The surface that this minibinder covers belongs to a DUF4268 domain-containing protein from Bacteroidia. It combines a helical patch of nonpolar side chains with neighbouring loops and strands that carry many lysines and arginines and a few acidic residues. The 91-residue binder lays helix 4 against the nonpolar patch and turns helix 2 toward the charged region.

Target sequence: MFSKEEAKALRLEFWQKLANRTRRLPGQKGRKKVWIADKTGIKGLDLRFDVGREKIIVALEINIKDEEKRLTLYEKLEAAKSLFENQFGEPMIWDWAYTKDNGREVCRVYVERPGDIYIKETWPEIHRFMIDRMMRLEKAFLDIKDYLKYNPQV

Starting binder: SSEDQRFLEESIREAKKAEDAEEAIDVLRDVFERLGDRAAYIAVRRLVEVLDPKKDADVLRQIAIYLIALDANSYEEGRKAYQAALKKLSQ

Co-folded model of the target and the binder:
Amino acid sequence: MFSKEEAKALRLEFWQKLANRTRRLPGQKGRKKVWIADKTGIKGLDLRFDVGREKIIVALEINIKDEEKRLTLYEKLEAAKSLFENQFGEPMIWDWAYTKDNGREVCRVYVERPGDIYIKETWPEIHRFMIDRMMRLEKAFLDIKDYLKYNPQV
Amino acid sequence: SSEDQRFLEESIREAKKAEDAEEAIDVLRDVFERLGDRAAYIAVRRLVEVLDPKKDADVLRQIAIYLIALDANSYEEGRKAYQAALKKLSQ
């Protein structure tokens, strides 16, 4: 079991090694890849990693506080589900009422795998999953981004 | 400009009042978008300086992760912001 200080350091190291691996990715439009830091260009729509002791999640998240606006964007995204999943390359989990640990309700379209970020020996396979699925997710999102923006309801 | 400085000051206040770390990061993203990287890193460092290392530990941790994702250490103002966040987290 790690002390609080050891756990904090380990968590930061996990993200540092992920960032190091992503810096060298080819074809990133002439800039470094910074998924969790970048805006998608659509307010309240984010590309996210969600990681911990049990699972590794790669998600497109709608976190608009207004439920009606949140669900409106989700329904628009869901209308493109077949195209989106085809571009992503595998089925995804579509959840219009995902409750986060902080109690906030969001919409998520995601994939997941088992994983514990405190087991360093597993970091290479966890990072490969995170990078591979996020690259797919971003590509799928970019293919439908203009469609999502067409009606200024988001 | 004075409008940009006002936006920067307001953004720091908004981020400090944020309900949780996700909201604070969202405010900082807006600073990056409107004012560019240099001003945004300055805003991040100033926010870190006014955060309480006990009360705001979750926000500070998320700021550190956010700065890692940005490769902040490769930039002078980014490195300063990251080191400030680490210093606060060690308290």
């Amino acid at each position: 079991m790690f002390s609080k200080e050891e756990a904090k350091a380990l968590r930061l190291e996990f993200w540092q090694k992920l960032a190091n691996r992503t810096r060298r990715l080819p074809g990133q439009k002439g800039r470094k890849k910074v998924w969790i830091a970048d805006k998608t260009g659509i307010k309240g729509l984010d590309l996210r990693f969600d990681v911990g002791r049990e699972k590794i999640i790669v998600a497109l998240e709608i976190n608009i506080k207004d439920e009606e606006k949140r669900l409106t964007l989700y329904e628009k995204l869901e209308a493109a589900k077949s195209l989106f999943e085809n571009q992503f390359g595998e089925p995804m989990i579509w959840d219009w009422a995902y409750t986060k640990d902080n109690g906030r309700e969001v919409c998520r379209v995601y994939v997941e795998r088992p994983g514990d970020i405190y087991i360093k020996e597993t970091w290479p396979e966890i990072h490969r999953f995170m990078i591979d699925r996020m690259m797919r997710l971003e590509k799928a999102f970019l293919d439908i981004k203009d469609y999502l923006k067409y009606n200024p309801q988001v | 400009s004075s409008e940009d400085q006002r936006f920067l000051e307001e953004s720091i206040r908004e981020a400090k009042k944020a309900e949780d770390a996700e909201e604070a990061i969202d405010v900082l993203r807006d600073v990056f978008e409107r004012l560019g990287d240099r001003a945004a890193y300055i805003a991040v460092r100033r926010l870190v300086e006014v955060l309480d290392p006990k009360k705001d530990a979750d926000v500070l941790r998320q700021i550190a992760i956010y700065l890692i994702a940005l490769d902040a250490n490769s930039y002078e103002e980014g490195r300063k912001a990251y080191q400030a966040a680490l210093k606060k987290l060690s308290q």

Every structure and every effect on binding described here comes from computational prediction, and none is measured. Each design adds a mutation to the template, meaning the best binder so far, which at first is the starting sequence. Mutations always refer to binder residues.

E23K: binding is predicted to deteriorate sharply versus the template. On helix 2, the binder's E23 forms a salt bridge with target K65. With lysine there, the binder can no longer be placed reliably on the target. The likely cause is the charge reversal, which turns an attraction into a repulsion, and E23 stays.

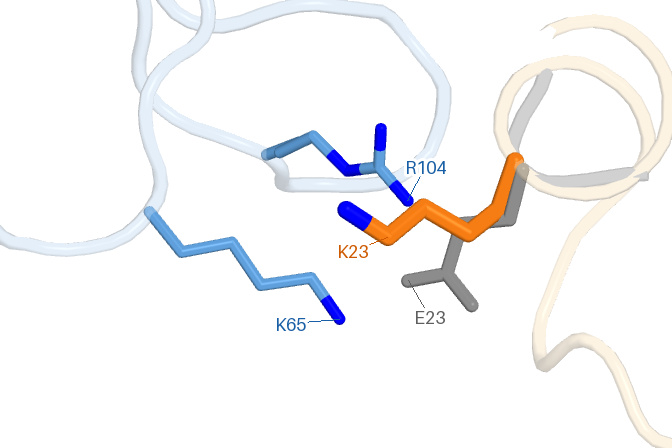
E23K is laid onto the template's pose near target K65 and R104, with the old side chain in gray, the new one in orange and target residues in blue. Only one of the repeated predictions is pictured each time, with dashes for its possible hydrogen bonds; the description keeps to bonds found in a majority of the models.

Predicted binding affinity following L89Q turns out much lower. The binder's L89, on helix 5, only grazes target K8, yet the glutamine variant yields no trustworthy complex. So faint a contact does not explain so large a loss. The template keeps its leucine.

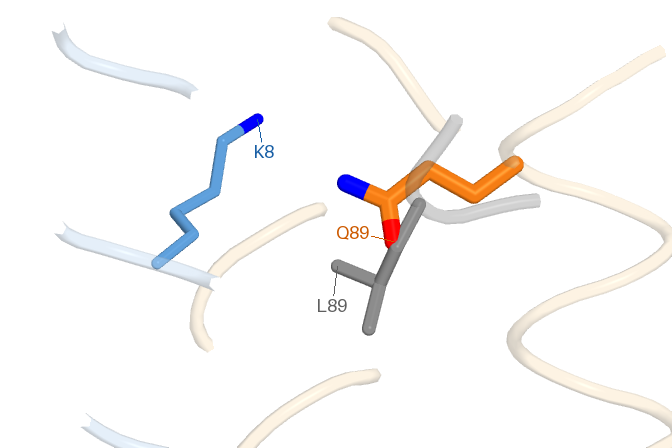
L89Q is overlaid on the template's pose beside target K8.

Status of F32R: predicted affinity greatly improved over the template. The phenylalanine on helix 2 has no lasting contact with the target, whereas arginine forms a salt bridge with target D38 and a hydrogen bond to the backbone of target A37. Its long reach and charged tip appear to suit these polar partners. Elsewhere, binder R29 loses its hydrogen bond to the backbone of target I36 and sits near the like charge of target K39, while binder I68 gains a backbone hydrogen bond with target R23. This design becomes the template.

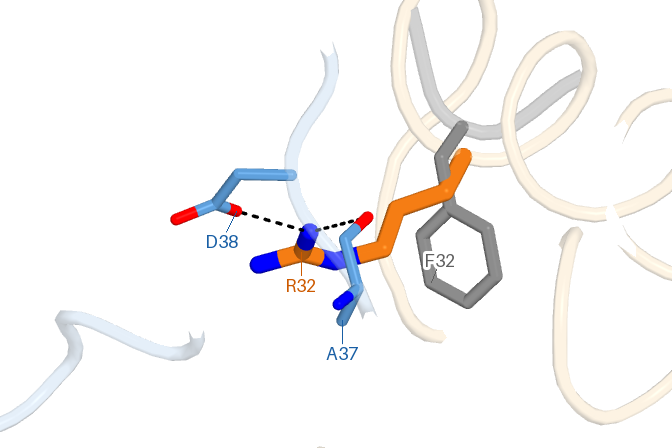
F32R is shown with target A37 and D38.

I68M: modelled binding falls far below that of the template. The binder's I68, on helix 4, nestles against L12, W15 and Q16 of the target, and with methionine no dependable binding arrangement emerges. Methionine is also nonpolar, but it is longer, unbranched and more flexible, which suggests that shape matters here as well as hydrophobicity. The mutation is dropped.

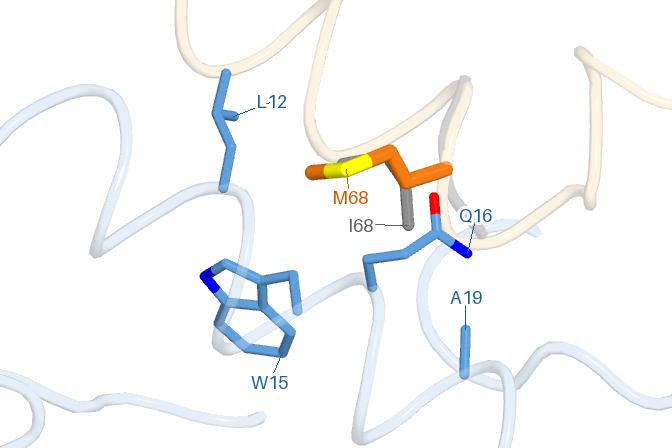
I68M is laid onto the template's pose among target L12, W15, Q16 and A19.

Computed affinity following I68V also turns out much lower. Valine keeps the branching of isoleucine and still touches target W15 and Q16, but the packing against target L12 and the backbone hydrogen bond with target R23 are gone. One carbon fewer seems to leave the site underfilled. Together, the two substitutions point to a close fit for isoleucine, which is retained.

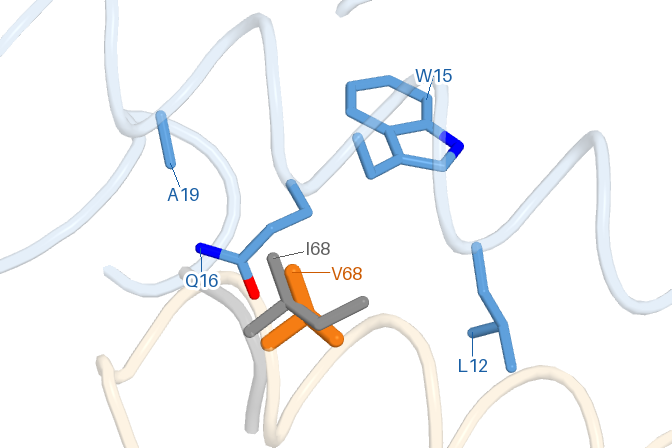
I68V is shown with target L12, W15, Q16 and A19.

Status of L89A: predicted affinity greatly diminished versus the template. Trimming the leucine that brushes target K8 leaves the binder without a reliable placement. Again the contacts offer little explanation, and the template is unchanged.

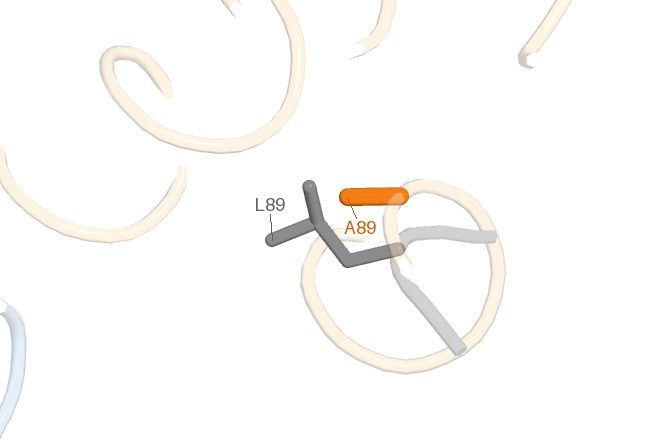
L89A is overlaid on the template's pose, with no target residue close enough to be drawn.

I65T: binding is expected to deteriorate steeply versus the template. The binder's I65, on helix 4, rests against target W15, and threonine does too. However, threonine is smaller and brings a hydroxyl group to a nonpolar contact, so it probably covers the aromatic ring less well and costs more to remove from water. I65 stays.

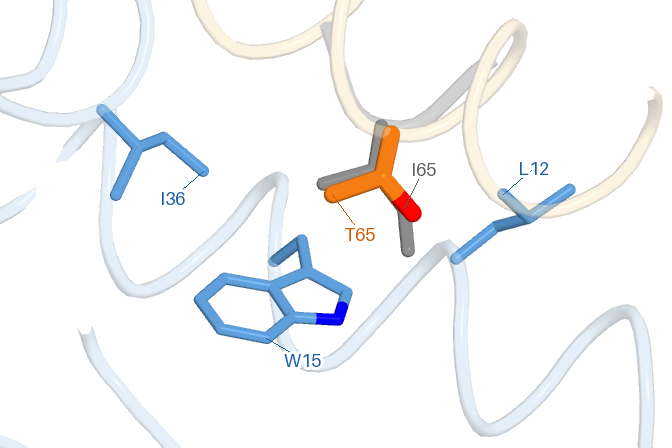
I65T is shown with target L12, W15 and I36.

Predicted binding affinity following E22D turns out higher. On helix 2, the binder's E22 pairs with target K100 but also lies close to the negative charge of target E61. The shorter aspartate keeps the K100 salt bridge, adds one with target R48 and no longer crowds that glutamate, so the same charge seems better positioned. Binder L70 also picks up a contact with target V34, while binder I68 loses its backbone hydrogen bond with target R23. The template now carries F32R+E22D.

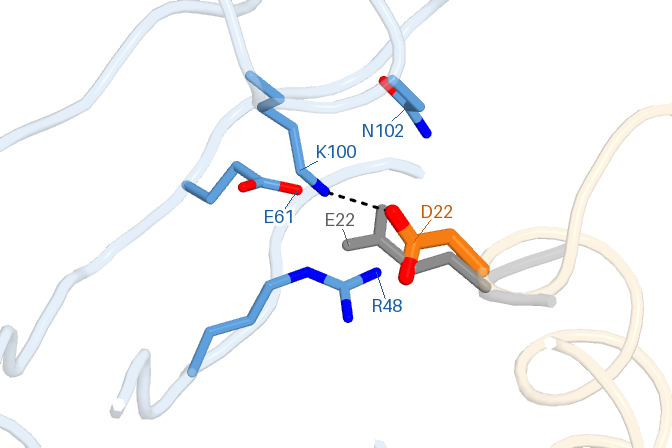
E22D is shown with target R48, E61, K100 and N102.

I65L: computed binding deteriorates severely versus the template. Leucine still lies against target W15, and the only contact lost is elsewhere, a hydrogen bond from binder D20 to target N102. That hardly accounts for the size of the drop. Since threonine also fares badly, the site may need both the bulk and the particular branching of isoleucine, which remains in place.

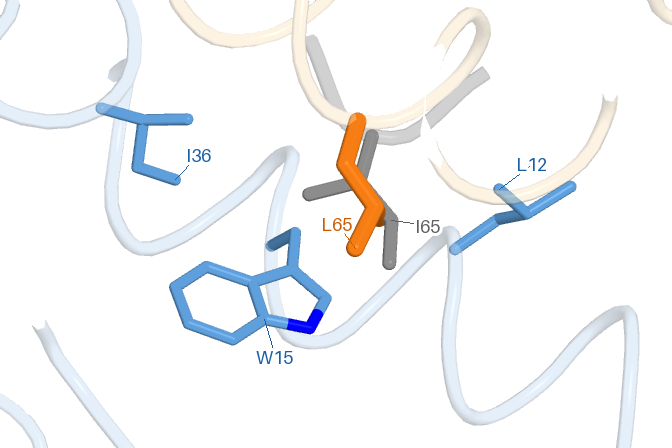
I65L is shown with target L12, W15 and I36.

Modelled affinity following L70Y turns out far lower. The binder's L70, at the end of helix 4, sits against target V34 and A37, and the tyrosine variant finds no convincing position on the target. A rigid ring tipped with a hydroxyl may be too large or too polar for these small nonpolar partners. The template keeps L70.

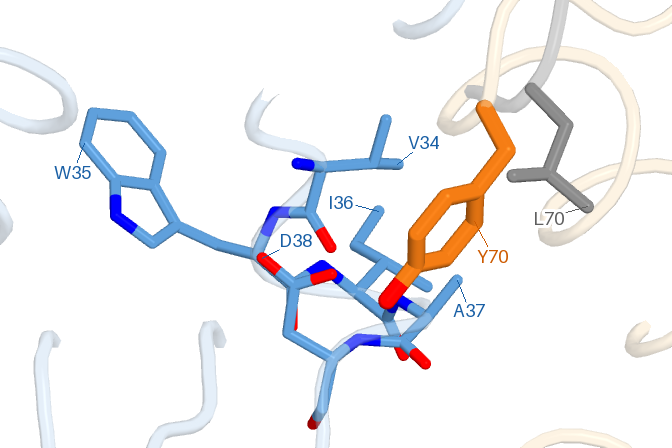
L70Y is laid onto the template's pose beside target V34, W35, I36, A37 and D38.

Status of Y66F: predicted affinity improved over the template. This helix 4 position leans on target A37 with either ring, so the contacts alone do not explain the gain. Phenylalanine is tyrosine without the hydroxyl, and removing a polar group may make the ring easier to bury against alanine. The template becomes F32R+E22D+Y66F.

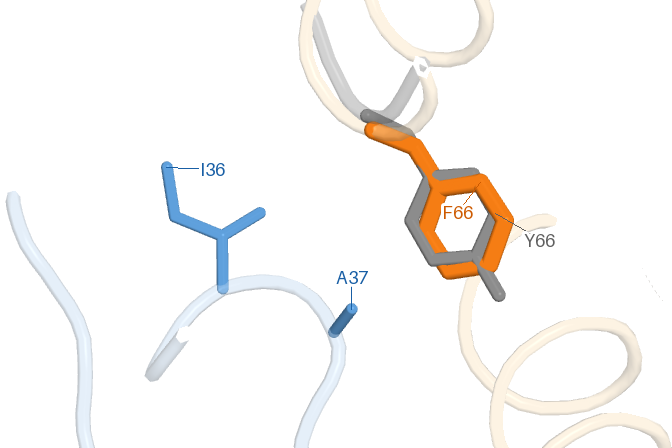
Y66F is shown with target I36 and A37.

R29K: binding is predicted to weaken versus the template. On helix 2, the binder's R29 lies along target A37 and K39 and forms a salt bridge with target D46, despite the nearby positive charges of target K39 and R48. Lysine preserves the packing and remains near R48, but loses the salt bridge. Positive charge alone is apparently insufficient without the longer reach and broad tip of arginine, so R29 is kept.

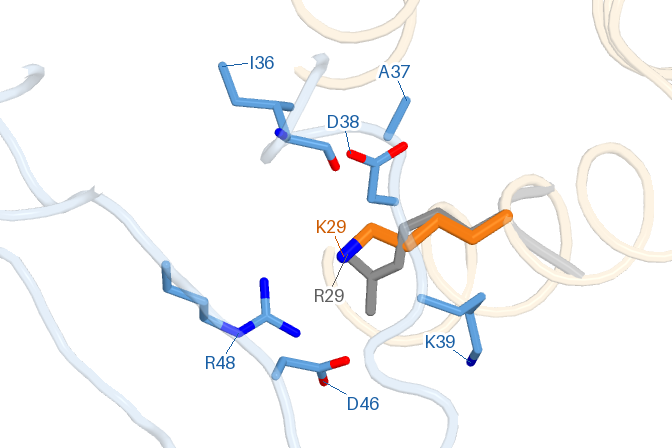
R29K is shown with target I36, A37, D38, K39, D46 and R48.

Expected affinity following L70N turns out much lower. In the current template, L70 touches target A37, and with asparagine the predicted complex becomes unreliable. Tyrosine is larger than leucine and asparagine is smaller, but both introduce a polar group, so a need for nonpolar packing would fit both results. Leucine stays.

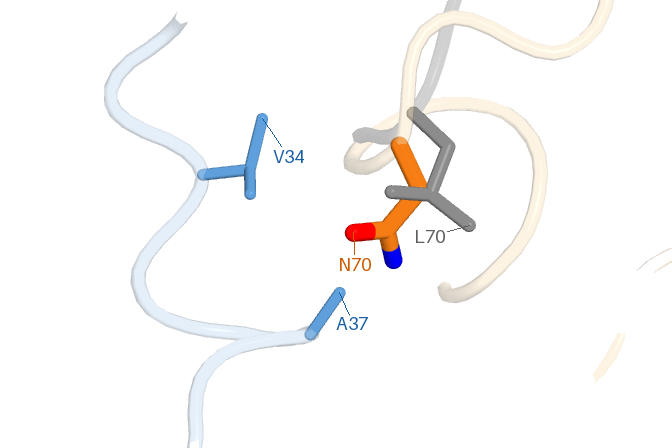
L70N is overlaid on the template's pose beside target V34 and A37.

Status of R61E: computed affinity improved over the template. The binder's R61, on helix 4, holds a positive charge close to target R11. Glutamate replaces that unfavorable pairing with a salt bridge, which is the most plausible source of the gain. New packing also appears between binder A64 and target L12, and between binder L89 and target K8. The mutation is carried forward in the template.

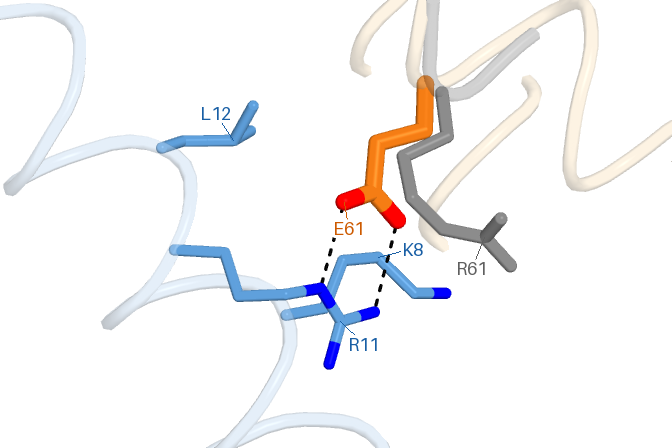
R61E is shown with target K8, R11 and L12.

R29F: modelled binding deteriorates versus the template. Phenylalanine still lies along target A37 and K39 and removes the like charge near target R48, but it cannot make arginine's salt bridge with target D46 or the hydrogen bond to the backbone of target I36, present again in this template. Binder R32 also loses its packing against target A37, while binder E61 gains some against target R11. As with lysine, the loss accompanies a broken link to D46, suggesting that this link outweighs the nearby repulsion. R29 remains.

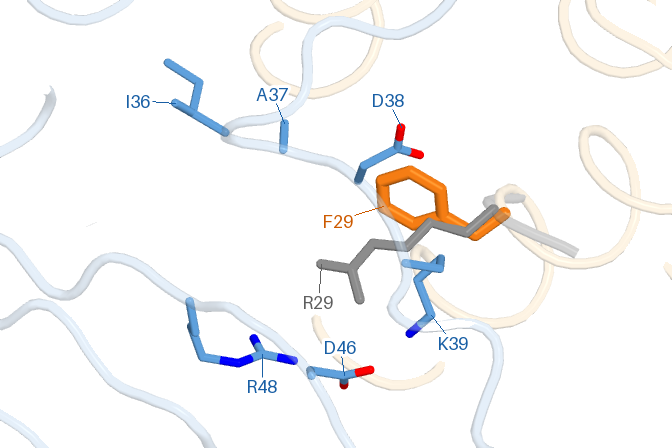
R29F is shown with target I36, A37, D38, K39, D46 and R48.

Predicted binding affinity following D26E turns out essentially unchanged. The binder's D26, on helix 2, forms a salt bridge with target K39 but sits near the like charge of target D46. Glutamate has neither interaction and only skims K39, so the lost attraction and the relieved repulsion may roughly cancel. The template keeps D26.

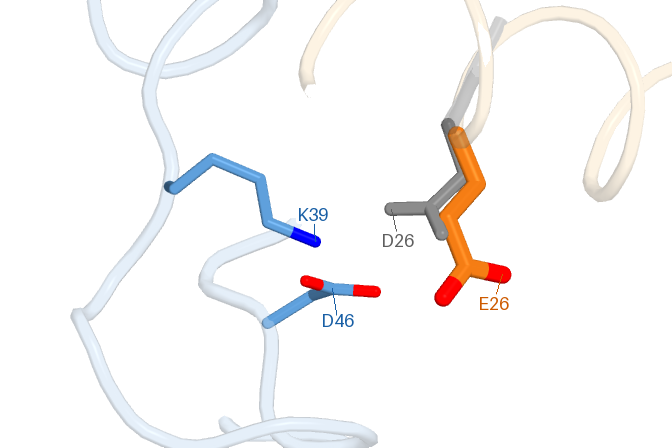
D26E is shown with target K39 and D46.

Status of L89A, now made on the current template: predicted affinity more or less retained. Here L89 packs against target K8 and shares a backbone hydrogen bond with it, while alanine makes no persistent contact. The same mutation is very costly before E22D+Y66F+R61E are added. Perhaps a stronger interface elsewhere makes the leucine dispensable, though the contacts do not show why, and no single mutation can be credited. With no gain, the template stays as it is.

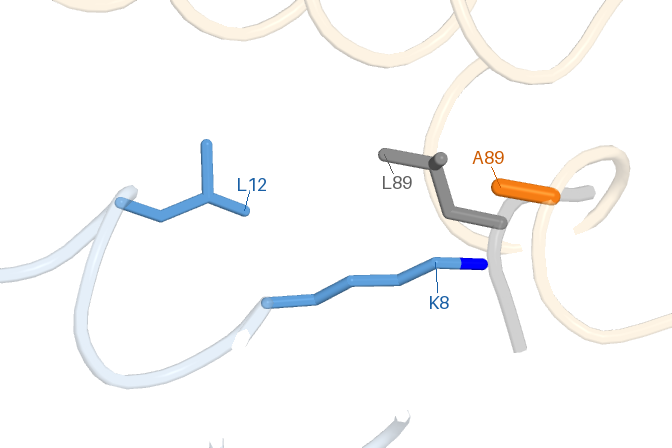
L89A is shown with target K8 and L12.

A64N: binding is predicted to deteriorate sharply versus the template. The binder's A64, on helix 4, touches target L12. Asparagine keeps that contact, but binder D71 loses both its packing and its salt bridge with target R23, and binder E23 loses a salt bridge with target R104. A larger, polar side chain in this spot may nudge the whole binder out of register. The mutation is not kept.

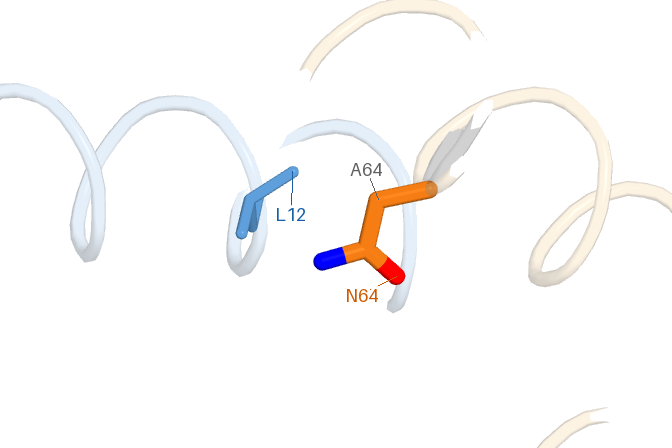
A64N is shown with target L12.

The best design overall is F32R+E22D+Y66F+R61E, which has a confidently modelled interface and is predicted to bind far better than the starting binder.

Final sequence: SSEDQRFLEESIREAKKAEDADEAIDVLRDVRERLGDRAAYIAVRRLVEVLDPKKDADVLEQIAIFLIALDANSYEEGRKAYQAALKKLSQ

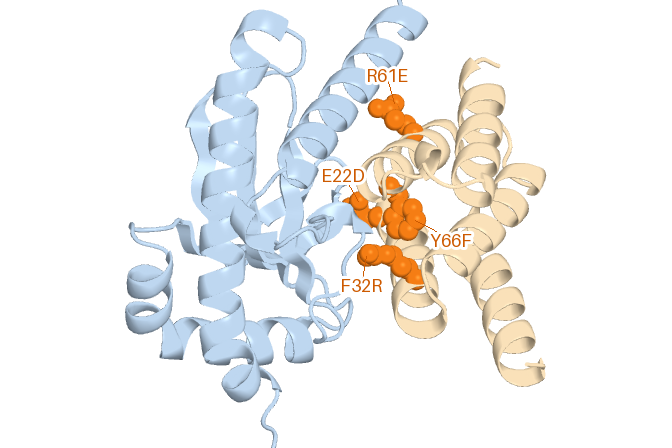
The whole final complex is shown with the target in pale blue, the binder in pale orange and the side chains that differ from the start as orange spheres.

Against the nonpolar patch of this target, the predictions favor a closely fitted helix 4. Isoleucine suits binder positions 65 and 68, which together cover target L12, W15, Q16 and I36, and even similar side chains are predicted to cost a great deal there. Around them, the preferred residues are a small alanine at 64 against target L12, and phenylalanine at 66 and leucine at 70 against target A37. Polar groups at 64, 65, 66 and 70 are best avoided. Leucine is the safer choice at binder position 89, although its importance depends on the rest of the sequence.

Among the charged residues, the predictions favor matching both sign and reach. The binder does best with glutamate at 61 facing target R11, glutamate at 23 facing target K65 and R104, and the shorter aspartate at 22 facing target R48 and K100, while either acid serves at 26. Arginines at binder positions 29 and 32 pair with target D46 and D38, respectively, and hydrogen bond to the target backbone at I36 and A37. The choices to avoid are a positive charge at 23 or 61, and side chains at 29 or 32 that leave those target aspartates without their partners.